# A nanobody at the surface of a DUF309 protein

The target was a DUF309 domain-containing protein from Rhodobacterales.

Target sequence: MRHALPPHAYIPGQTQRHNEAQFDEIISSIPSVIDFETLQTLSAFHTALNYMQHGFHWEAHEILEAIWMNTAQNSIERLFSQCIIHLANANLKHIMKRETATQKIMAQANALSAEIGRRAPDSLAVTEIQKLFSKHAL

Starting nanobody, numbered sequentially along the chain: QVQLVESGGGMVQPGGSLRLSCAASGFIFKDYAMSWVRRAPGKGPEWVSTIGRSESLTNYADSVKGRFTISRDNAKNTLYLQMNSLKPEDTALYYCAAKSLRDGEYHWGQGTQVTVSS

Co-folded model of the target and the binder:
Amino acid sequence: MRHALPPHAYIPGQTQRHNEAQFDEIISSIPSVIDFETLQTLSAFHTALNYMQHGFHWEAHEILEAIWMNTAQNSIERLFSQCIIHLANANLKHIMKRETATQKIMAQANALSAEIGRRAPDSLAVTEIQKLFSKHAL
Amino acid sequence: QVQLVESGGGMVQPGGSLRLSCAASGFIFKDYAMSWVRRAPGKGPEWVSTIGRSESLTNYADSVKGRFTISRDNAKNTLYLQMNSLKPEDTALYYCAAKSLRDGEYHWGQGTQVTVSS
């Protein structure tokens, strides 16, 4: 099940920050243990990707961080979710015209993508992260 | 400027308890995931626990699960680690860490020493 888009995109310094509870329903749906296979099935994950597609980068980060918290330390799914968080935040900084921050965060996303490739060559994680870079990398 | 200052360490007997604190300043504390990391003598860093921006989102290393409890007080900009049933292998320098996924930054305190011995 996909959740509705937020009522507006939060762009720090330009628009209003969302209510603290805005994403509670989506976040409460996230299971406490997430491996890579499970991550690919989560409605919260697909909601976050849909948010990124429509320019809701700050909001995608909120959902993706909750997913990230429920992945195992040092796992492929932890690297994968963190990499996407960096893609979302780089795009947010780009919209804010913060180009130094944009380049810094993109470098971190690139490094995580490379690490995924080193740990799990020829994996679905590599394929999926490459797709996300083609859509969102700056 | 970001500061993380740990306190509450000390010497304690096996089976004892300690509560560590980490006072944070220079950033919006509630927007950061917070972690405890420890470094035993002659060893590299070992992740202990992380708490998300939501206080209910917690995660622990297997070696401390059931004995340690991470918590935070966002009104006081303070991170806590309650350590119960302490063992000699818990002896380490304990660091508070803040991770800003939004800014791609990682900040560390200077650590507080915990020593568990008879």
């Amino acid at each position: 099940m996909r959740h509705a888009l937020p009522p507006h995109a939060y762009i720090p310094g330009q628009t209003q920050r969302h209510n603290e509870a805005q994403f509670d329903e989506i976040i409460s749906s996230i299971p406490s243990v997430i491996d890579f296979e499970t991550l690919q099935t989560l409605s919260a994950f697909h909601t976050a990707l849909n948010y990124m597609q429509h320019g809701f980068h700050w909001e995608a980060h909120e959902i993706l961080e909750a997913i990230w918290m429920n992945t195992a330390q040092n796992s492929i799914e932890r690297l994968f979710s963190q990499c996407i968080i960096h893609l979302a935040n780089a795009n947010l900084k780009h919209i804010m015209k913060r180009e130094t921050a944009t380049q810094k965060i993109m470098a971190q996303a690139n490094a995580l993508s490379a690490e995924i490739g080193r740990r799990a060559p020829d994996s679905l994680a590599v394929t999926e992260i490459q797709k996300l870079f083609s859509k969102h990398a700056l | 400027q970001v500061q993380l200052v740990e306190s509450g360490g000390g010497m304690v007997q096996p089976g004892g308890s300690l509560r560590l604190s980490c006072a944070a300043s220079g950033f919006i504390f509630k927007d950061y995931a917070m972690s405890w990391v420890r470094r035993a003598p002659g060893k590299g860093p070992e992740w202990v626990s992380t708490i998300g921006r939501s206080e209910s989102l917690t995660n622990y290393a297997d070696s401390v699960k059931g004995r340690f409890t991470i918590s935070r007080d966002n009104a006081k900009n303070t991170l806590y680690l309650q350590m119960n049933s302490l063992k000699p292998e818990d002896t380490a320098l304990y660091y508070c860490a803040a991770k800003s996924l939004r800014d791609g930054e990682y900040h560390w305190g200077q650590g507080t020493q915990v020593t568990v011995s008879s």

All structures and outcomes described here were predicted by computation, and none was measured.

## Charged and peripheral contacts of the CDR loops

The first variant carried R53N, in CDR2. The binder's Arg53 formed salt bridges with Glu62 and Glu65 on a target helix and also packed against Glu65. With R53N, predicted binding came out far weaker than for the starting design, which remained the reference, meaning the best design so far. The variant could not be placed reliably on the target, so its contacts were unknown. Asparagine is neutral and much shorter than arginine, and it probably could neither reach the glutamates nor balance their charge.

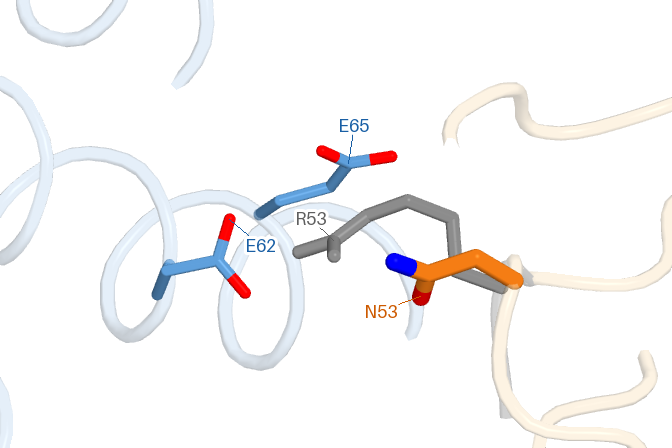
R53N laid onto the reference pose near target Glu62 and Glu65, with the old side chain in gray, the new one in orange and target residues in blue. Each close-up shows one of several predicted models, with close polar atoms joined by dashes; the text counts only contacts that most of the models share.

The mutation G104H added a side chain in CDR3, where the binder's Gly104 made a backbone hydrogen bond to target Gln108. Once G104H was in the sequence, predicted affinity was much lower, and the mutation was dropped. No dependable binding geometry emerged. One possible explanation is that the rigid, fairly polar histidine ring was a poor match for the surface around target Ile85 and Ile105.

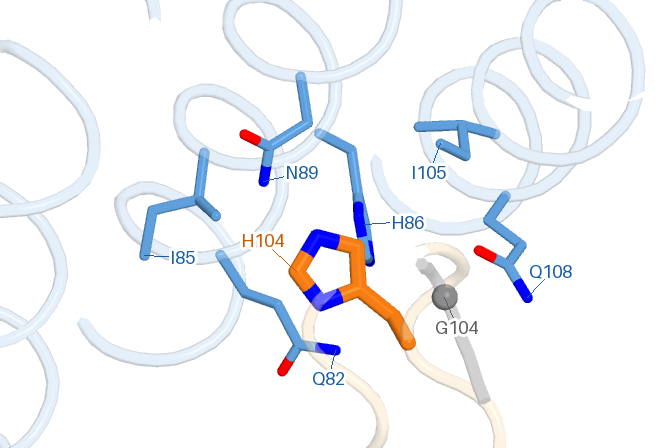
G104H laid onto the reference pose, among target Gln82, Ile85, His86, Asn89, Ile105 and Gln108.

In CDR1, D31G replaced the binder's Asp31, which formed a salt bridge with Arg17 in a target loop. The prediction suggested that D31G left affinity for the target far lower, so the aspartate stayed. The position of the variant on the target was uncertain. Glycine offers no charge to pair with an arginine and also makes a loop more flexible, and either effect could have contributed.

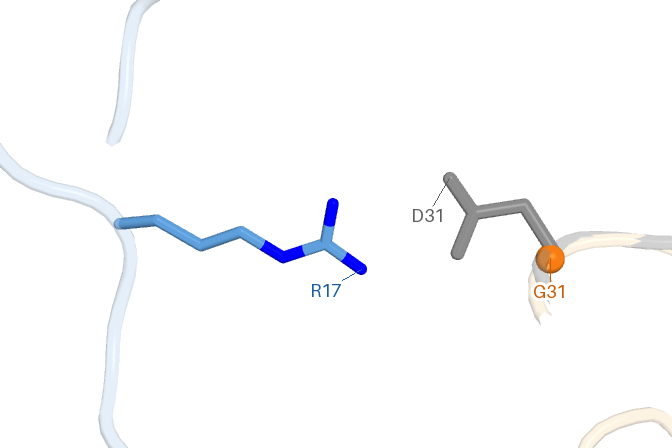
D31G superimposed on the reference pose, beside target Arg17.

The next variant, N59D, changed an amide in CDR2 to a carboxylate of nearly the same shape. The binder's Asn59 only grazed target Met69, Thr71 and Arg78. Our model estimated that N59D greatly diminished binding, and the reference was unchanged. There was no trustworthy structure of the complex, and the earlier contacts did not explain the loss, since a negative charge near target Arg78 might have seemed favorable.

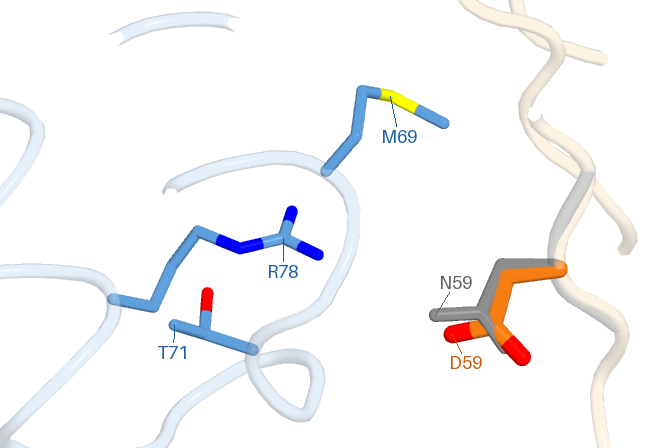
N59D laid onto the reference pose, with target Met69, Thr71 and Arg78.

R102S shortened the binder's Arg102 in CDR3. This arginine lay against target Trp58, His61 and Asn89, hydrogen-bonded to His61 and formed a salt bridge with target Glu62. With R102S, the binder was expected to bind far less tightly, and arginine was retained. The prediction did not settle on a bound arrangement. Arginine combines a long stalk that can pack with a flat, charged tip, and serine was probably too small to replace either.

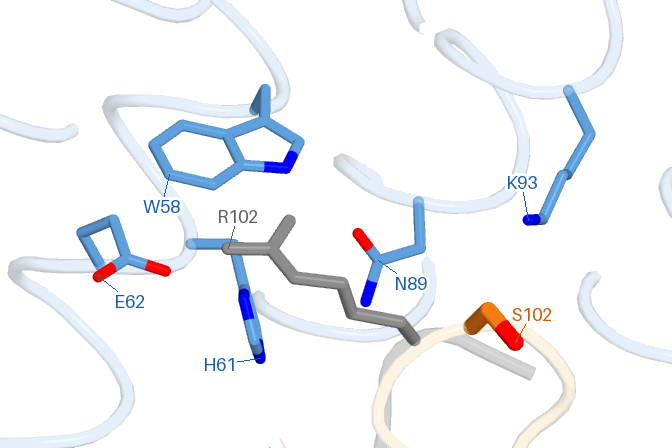
R102S superimposed on the reference pose, with target Trp58, His61, Glu62, Asn89 and Lys93.

K30W placed a large aromatic residue in CDR1. The binder's Lys30 had mixed surroundings, pairing with target Glu20 while sitting close to the like charge of target Arg17. The model indicated that K30W severely weakened the interface with the target, so it was not kept. The tryptophan's contacts could not be assigned with confidence. Losing the salt bridge, or having to accommodate a bulky ring, may have outweighed any relief from repulsion.

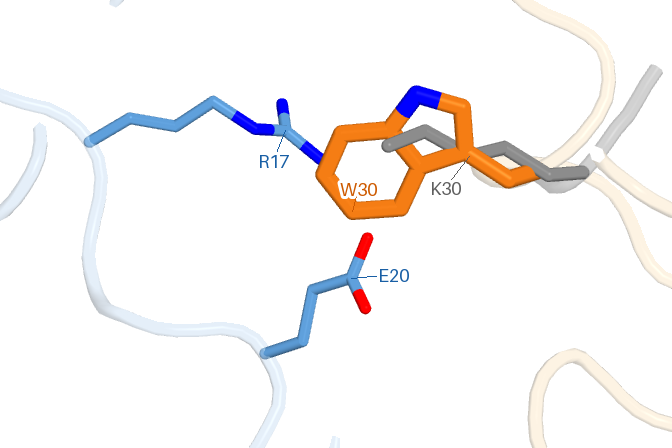
K30W shown with target Arg17 and Glu20.

G52S added a small polar side chain to the binder's Gly52, a CDR2 residue in faint contact with target Met69. With G52S, computed binding came out far weaker than for the reference, which was still the starting design. No reliable placement was found, and so slight a contact did not account for the loss. Glycine may have allowed a backbone shape or a close approach that serine could not.

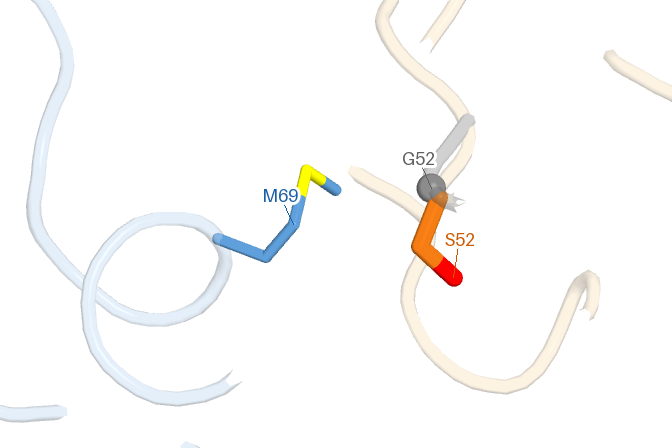
G52S laid onto the reference pose, next to target Met69.

## CDR3 against the target helices

G104L returned to the binder's Gly104, whose contact was the backbone hydrogen bond to target Gln108. Once G104L was in the sequence, predicted affinity was higher, and this variant became the reference. The new leucine packed against the target's Lys104, Ile105 and Gln108. The backbone hydrogen bond was no longer seen, and the binder's Glu105 lost its salt bridge with target Lys104.

The added nonpolar packing apparently more than repaid those losses. Set beside G104H, the result suggested that the site had room for a side chain but preferred an aliphatic one to a polar ring.

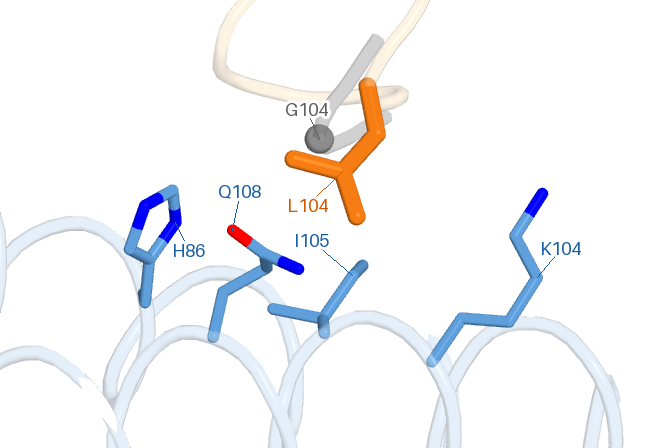
G104L shown with the target's His86, Lys104, Ile105 and Gln108.

On this new background, R102T replaced the binder's Arg102, which still rested on target Trp58, His61 and Asn89 and paired with Glu62. It appeared from the prediction that R102T left affinity much lower, and the mutation was discarded. The variant had no well-defined position on the target. Like serine, threonine is short and uncharged, and its extra methyl group presumably did little to restore the packing.

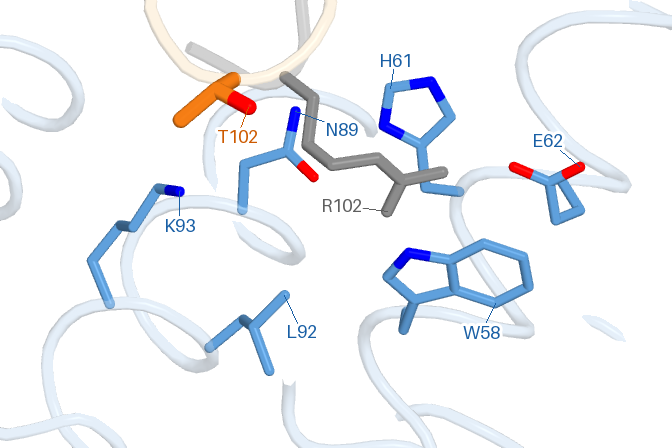
R102T laid onto the reference pose, with target Trp58, His61, Glu62, Asn89, Leu92 and Lys93.

R102F exchanged the same arginine, with its packing and its salt bridge, for a large hydrophobic ring. Our model estimated that R102F sharply diminished binding, so the reference kept Arg102. The phenylalanine did fit against target Trp58, His61 and Asn89, and it reached Leu92 and Lys93 as well. However, the salt bridge to target Glu62 was gone, and the binder's framework residue Trp47 lost its contact with target Gln73. Filling this site with nonpolar bulk seemed to be no substitute for arginine's charged tip.

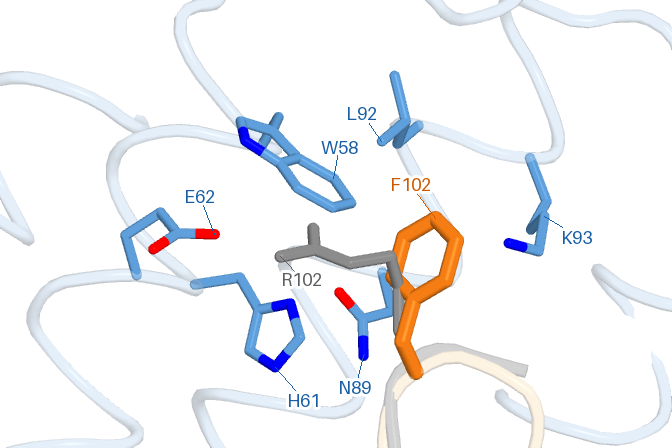
R102F among target Trp58, His61, Glu62, Asn89, Leu92 and Lys93.

## Along the target's Trp58 to Asn70 helix and the following loop

N59Q lengthened the binder's Asn59 by one methylene group while preserving its amide. In the current reference, that asparagine hydrogen-bonded to the backbone of target Met69. With N59Q, the binder was expected to bind more tightly, and the mutation joined G104L in the reference.

Gln59 formed hydrogen bonds to the backbone of target Thr71 and to target Gln73 and Arg78. The extra length probably brought the amide within reach of these partners. An amide can both donate and accept hydrogen bonds, whereas a carboxylate only accepts them, which may also help explain the result with aspartate.

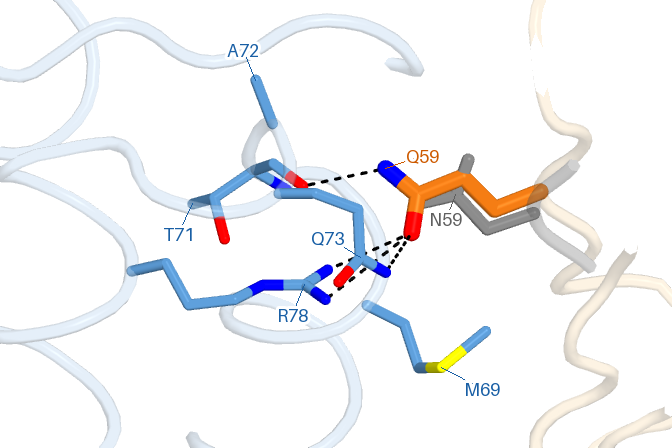
N59Q shown with target Met69, Thr71, Ala72, Gln73 and Arg78.

R102K preserved the positive charge of the binder's Arg102, which continued to bridge to target Glu62 and lie against Trp58, His61 and Asn89. According to the model, R102K greatly weakened the interface, and it was not carried forward. Lysine touched the same target residues and kept the salt bridge, so the contacts alone did not explain the difference. Arginine's flat guanidinium group may have fitted the aromatic neighbors better, or offered better hydrogen-bond geometry, than lysine's compact amino group. A need for that particular group would also fit the serine, threonine and phenylalanine results.

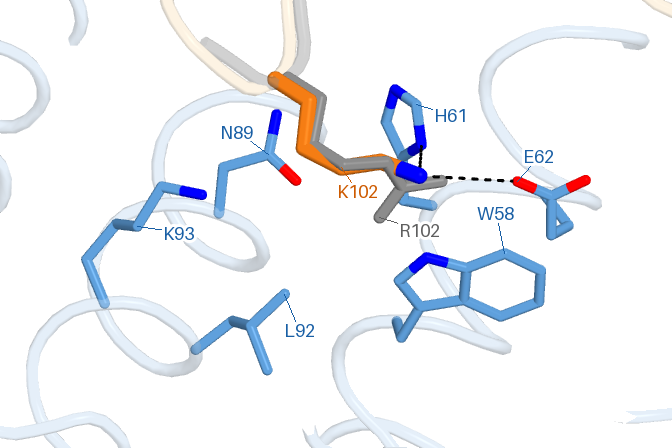
R102K among target Trp58, His61, Glu62, Asn89, Leu92 and Lys93.

K99F altered the binder's Lys99 in CDR3. This lysine had packed against target Trp68 in the starting design but only brushed it in the current reference. With K99F, modelled binding came out stronger, and the reference now held G104L+N59Q+K99F. Phe99 packed against target Trp68. An aromatic ring likely gave the tryptophan a broader nonpolar partner, and the mutation also removed a charge that had made no salt bridge to the target.

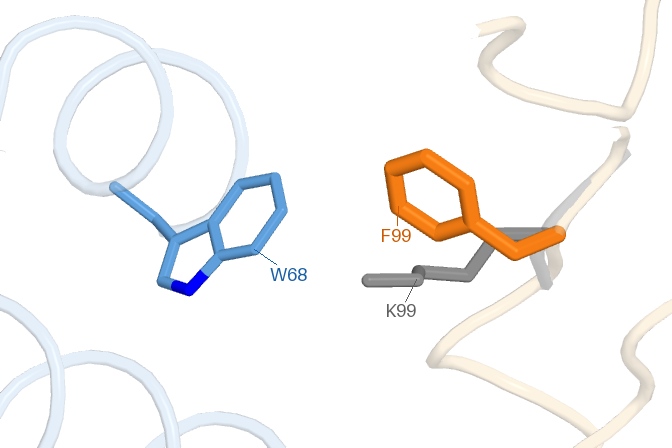
K99F beside target Trp68.

## CDR2 around target Met69

G52S was then made in this reference, where the binder's Gly52 again lay at the edge of contact with target Met69. Once G52S was in the sequence, computed affinity was far lower, and glycine was kept. This time the complex could be examined. Serine made only the same marginal contact with Met69, while the binder's Gln59 lost its hydrogen bond to target Gln73. The serine may have shifted CDR2 without gaining anything in return, consistent with its poor showing on both backgrounds.

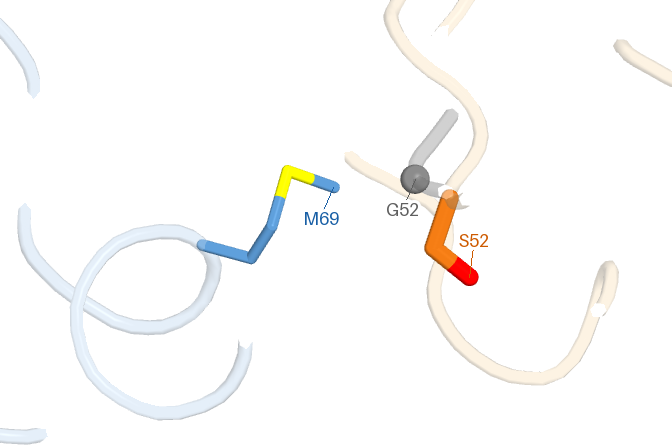
G52S beside target Met69.

Q59N restored the original residue in place of the binder's Gln59, which hydrogen-bonded to the target's Thr71 backbone, Gln73 and Arg78. The prediction suggested that Q59N left affinity lower, so glutamine remained. Asparagine bonded to the backbone of target Met69 and Thr71, but no longer to Gln73 or Arg78. Those backbone bonds may have limited the damage, and the comparison supported the value of the longer amide even with Phe99 present.

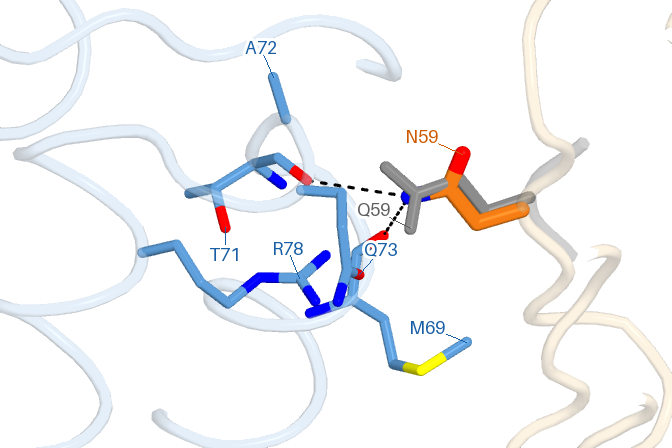
Q59N shown with target Met69, Thr71, Ala72, Gln73 and Arg78.

## The interface as a whole

The best design carried N59Q+K99F+G104L. It was predicted to bind far better than the starting nanobody, and its interface was modelled with confidence.

Final sequence: QVQLVESGGGMVQPGGSLRLSCAASGFIFKDYAMSWVRRAPGKGPEWVSTIGRSESLTQYADSVKGRFTISRDNAKNTLYLQMNSLKPEDTALYYCAAFSLRDLEYHWGQGTQVTVSS

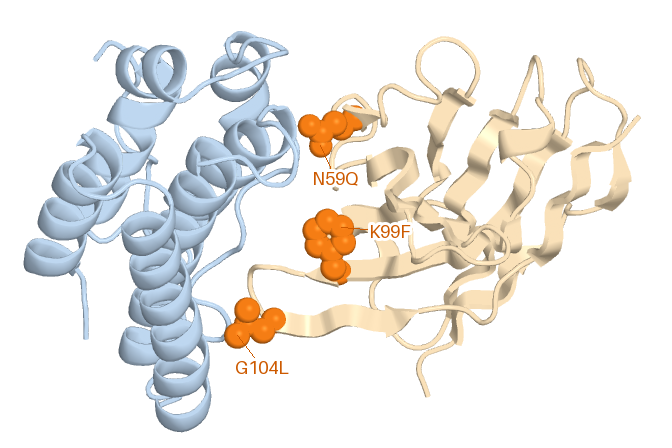
The whole final complex, with the target in pale blue, the binder in pale orange and the side chains of N59Q+K99F+G104L as orange spheres.

The predictions favored a binder that kept its charged partners for the target: Arg102 against target Trp58, His61, Glu62 and Asn89, Arg53 at target Glu62 and Glu65, and Lys30 and Asp31 at target Glu20 and Arg17, respectively. Arg102 tolerated none of the replacements tried, including lysine.

The predicted gains came where the starting side chain was absent or made only modest contact. They favored the long, neutral amide of Gln59 for target Thr71, Gln73 and Arg78, the aromatic Phe99 for target Trp68, and the aliphatic Leu104 for target Ile105 and Gln108. The binder's Trp47, Thr50, Leu57 and Leu101 supplied further packing, and its Asp103 paired with target Lys93, although these positions were never varied.

The changes to avoid, by these predictions, were removing the charges at binder positions 30, 31, 53 and 102, putting a shorter or acidic residue at 59, placing histidine at 104, and replacing Gly52 with even the small side chain of serine.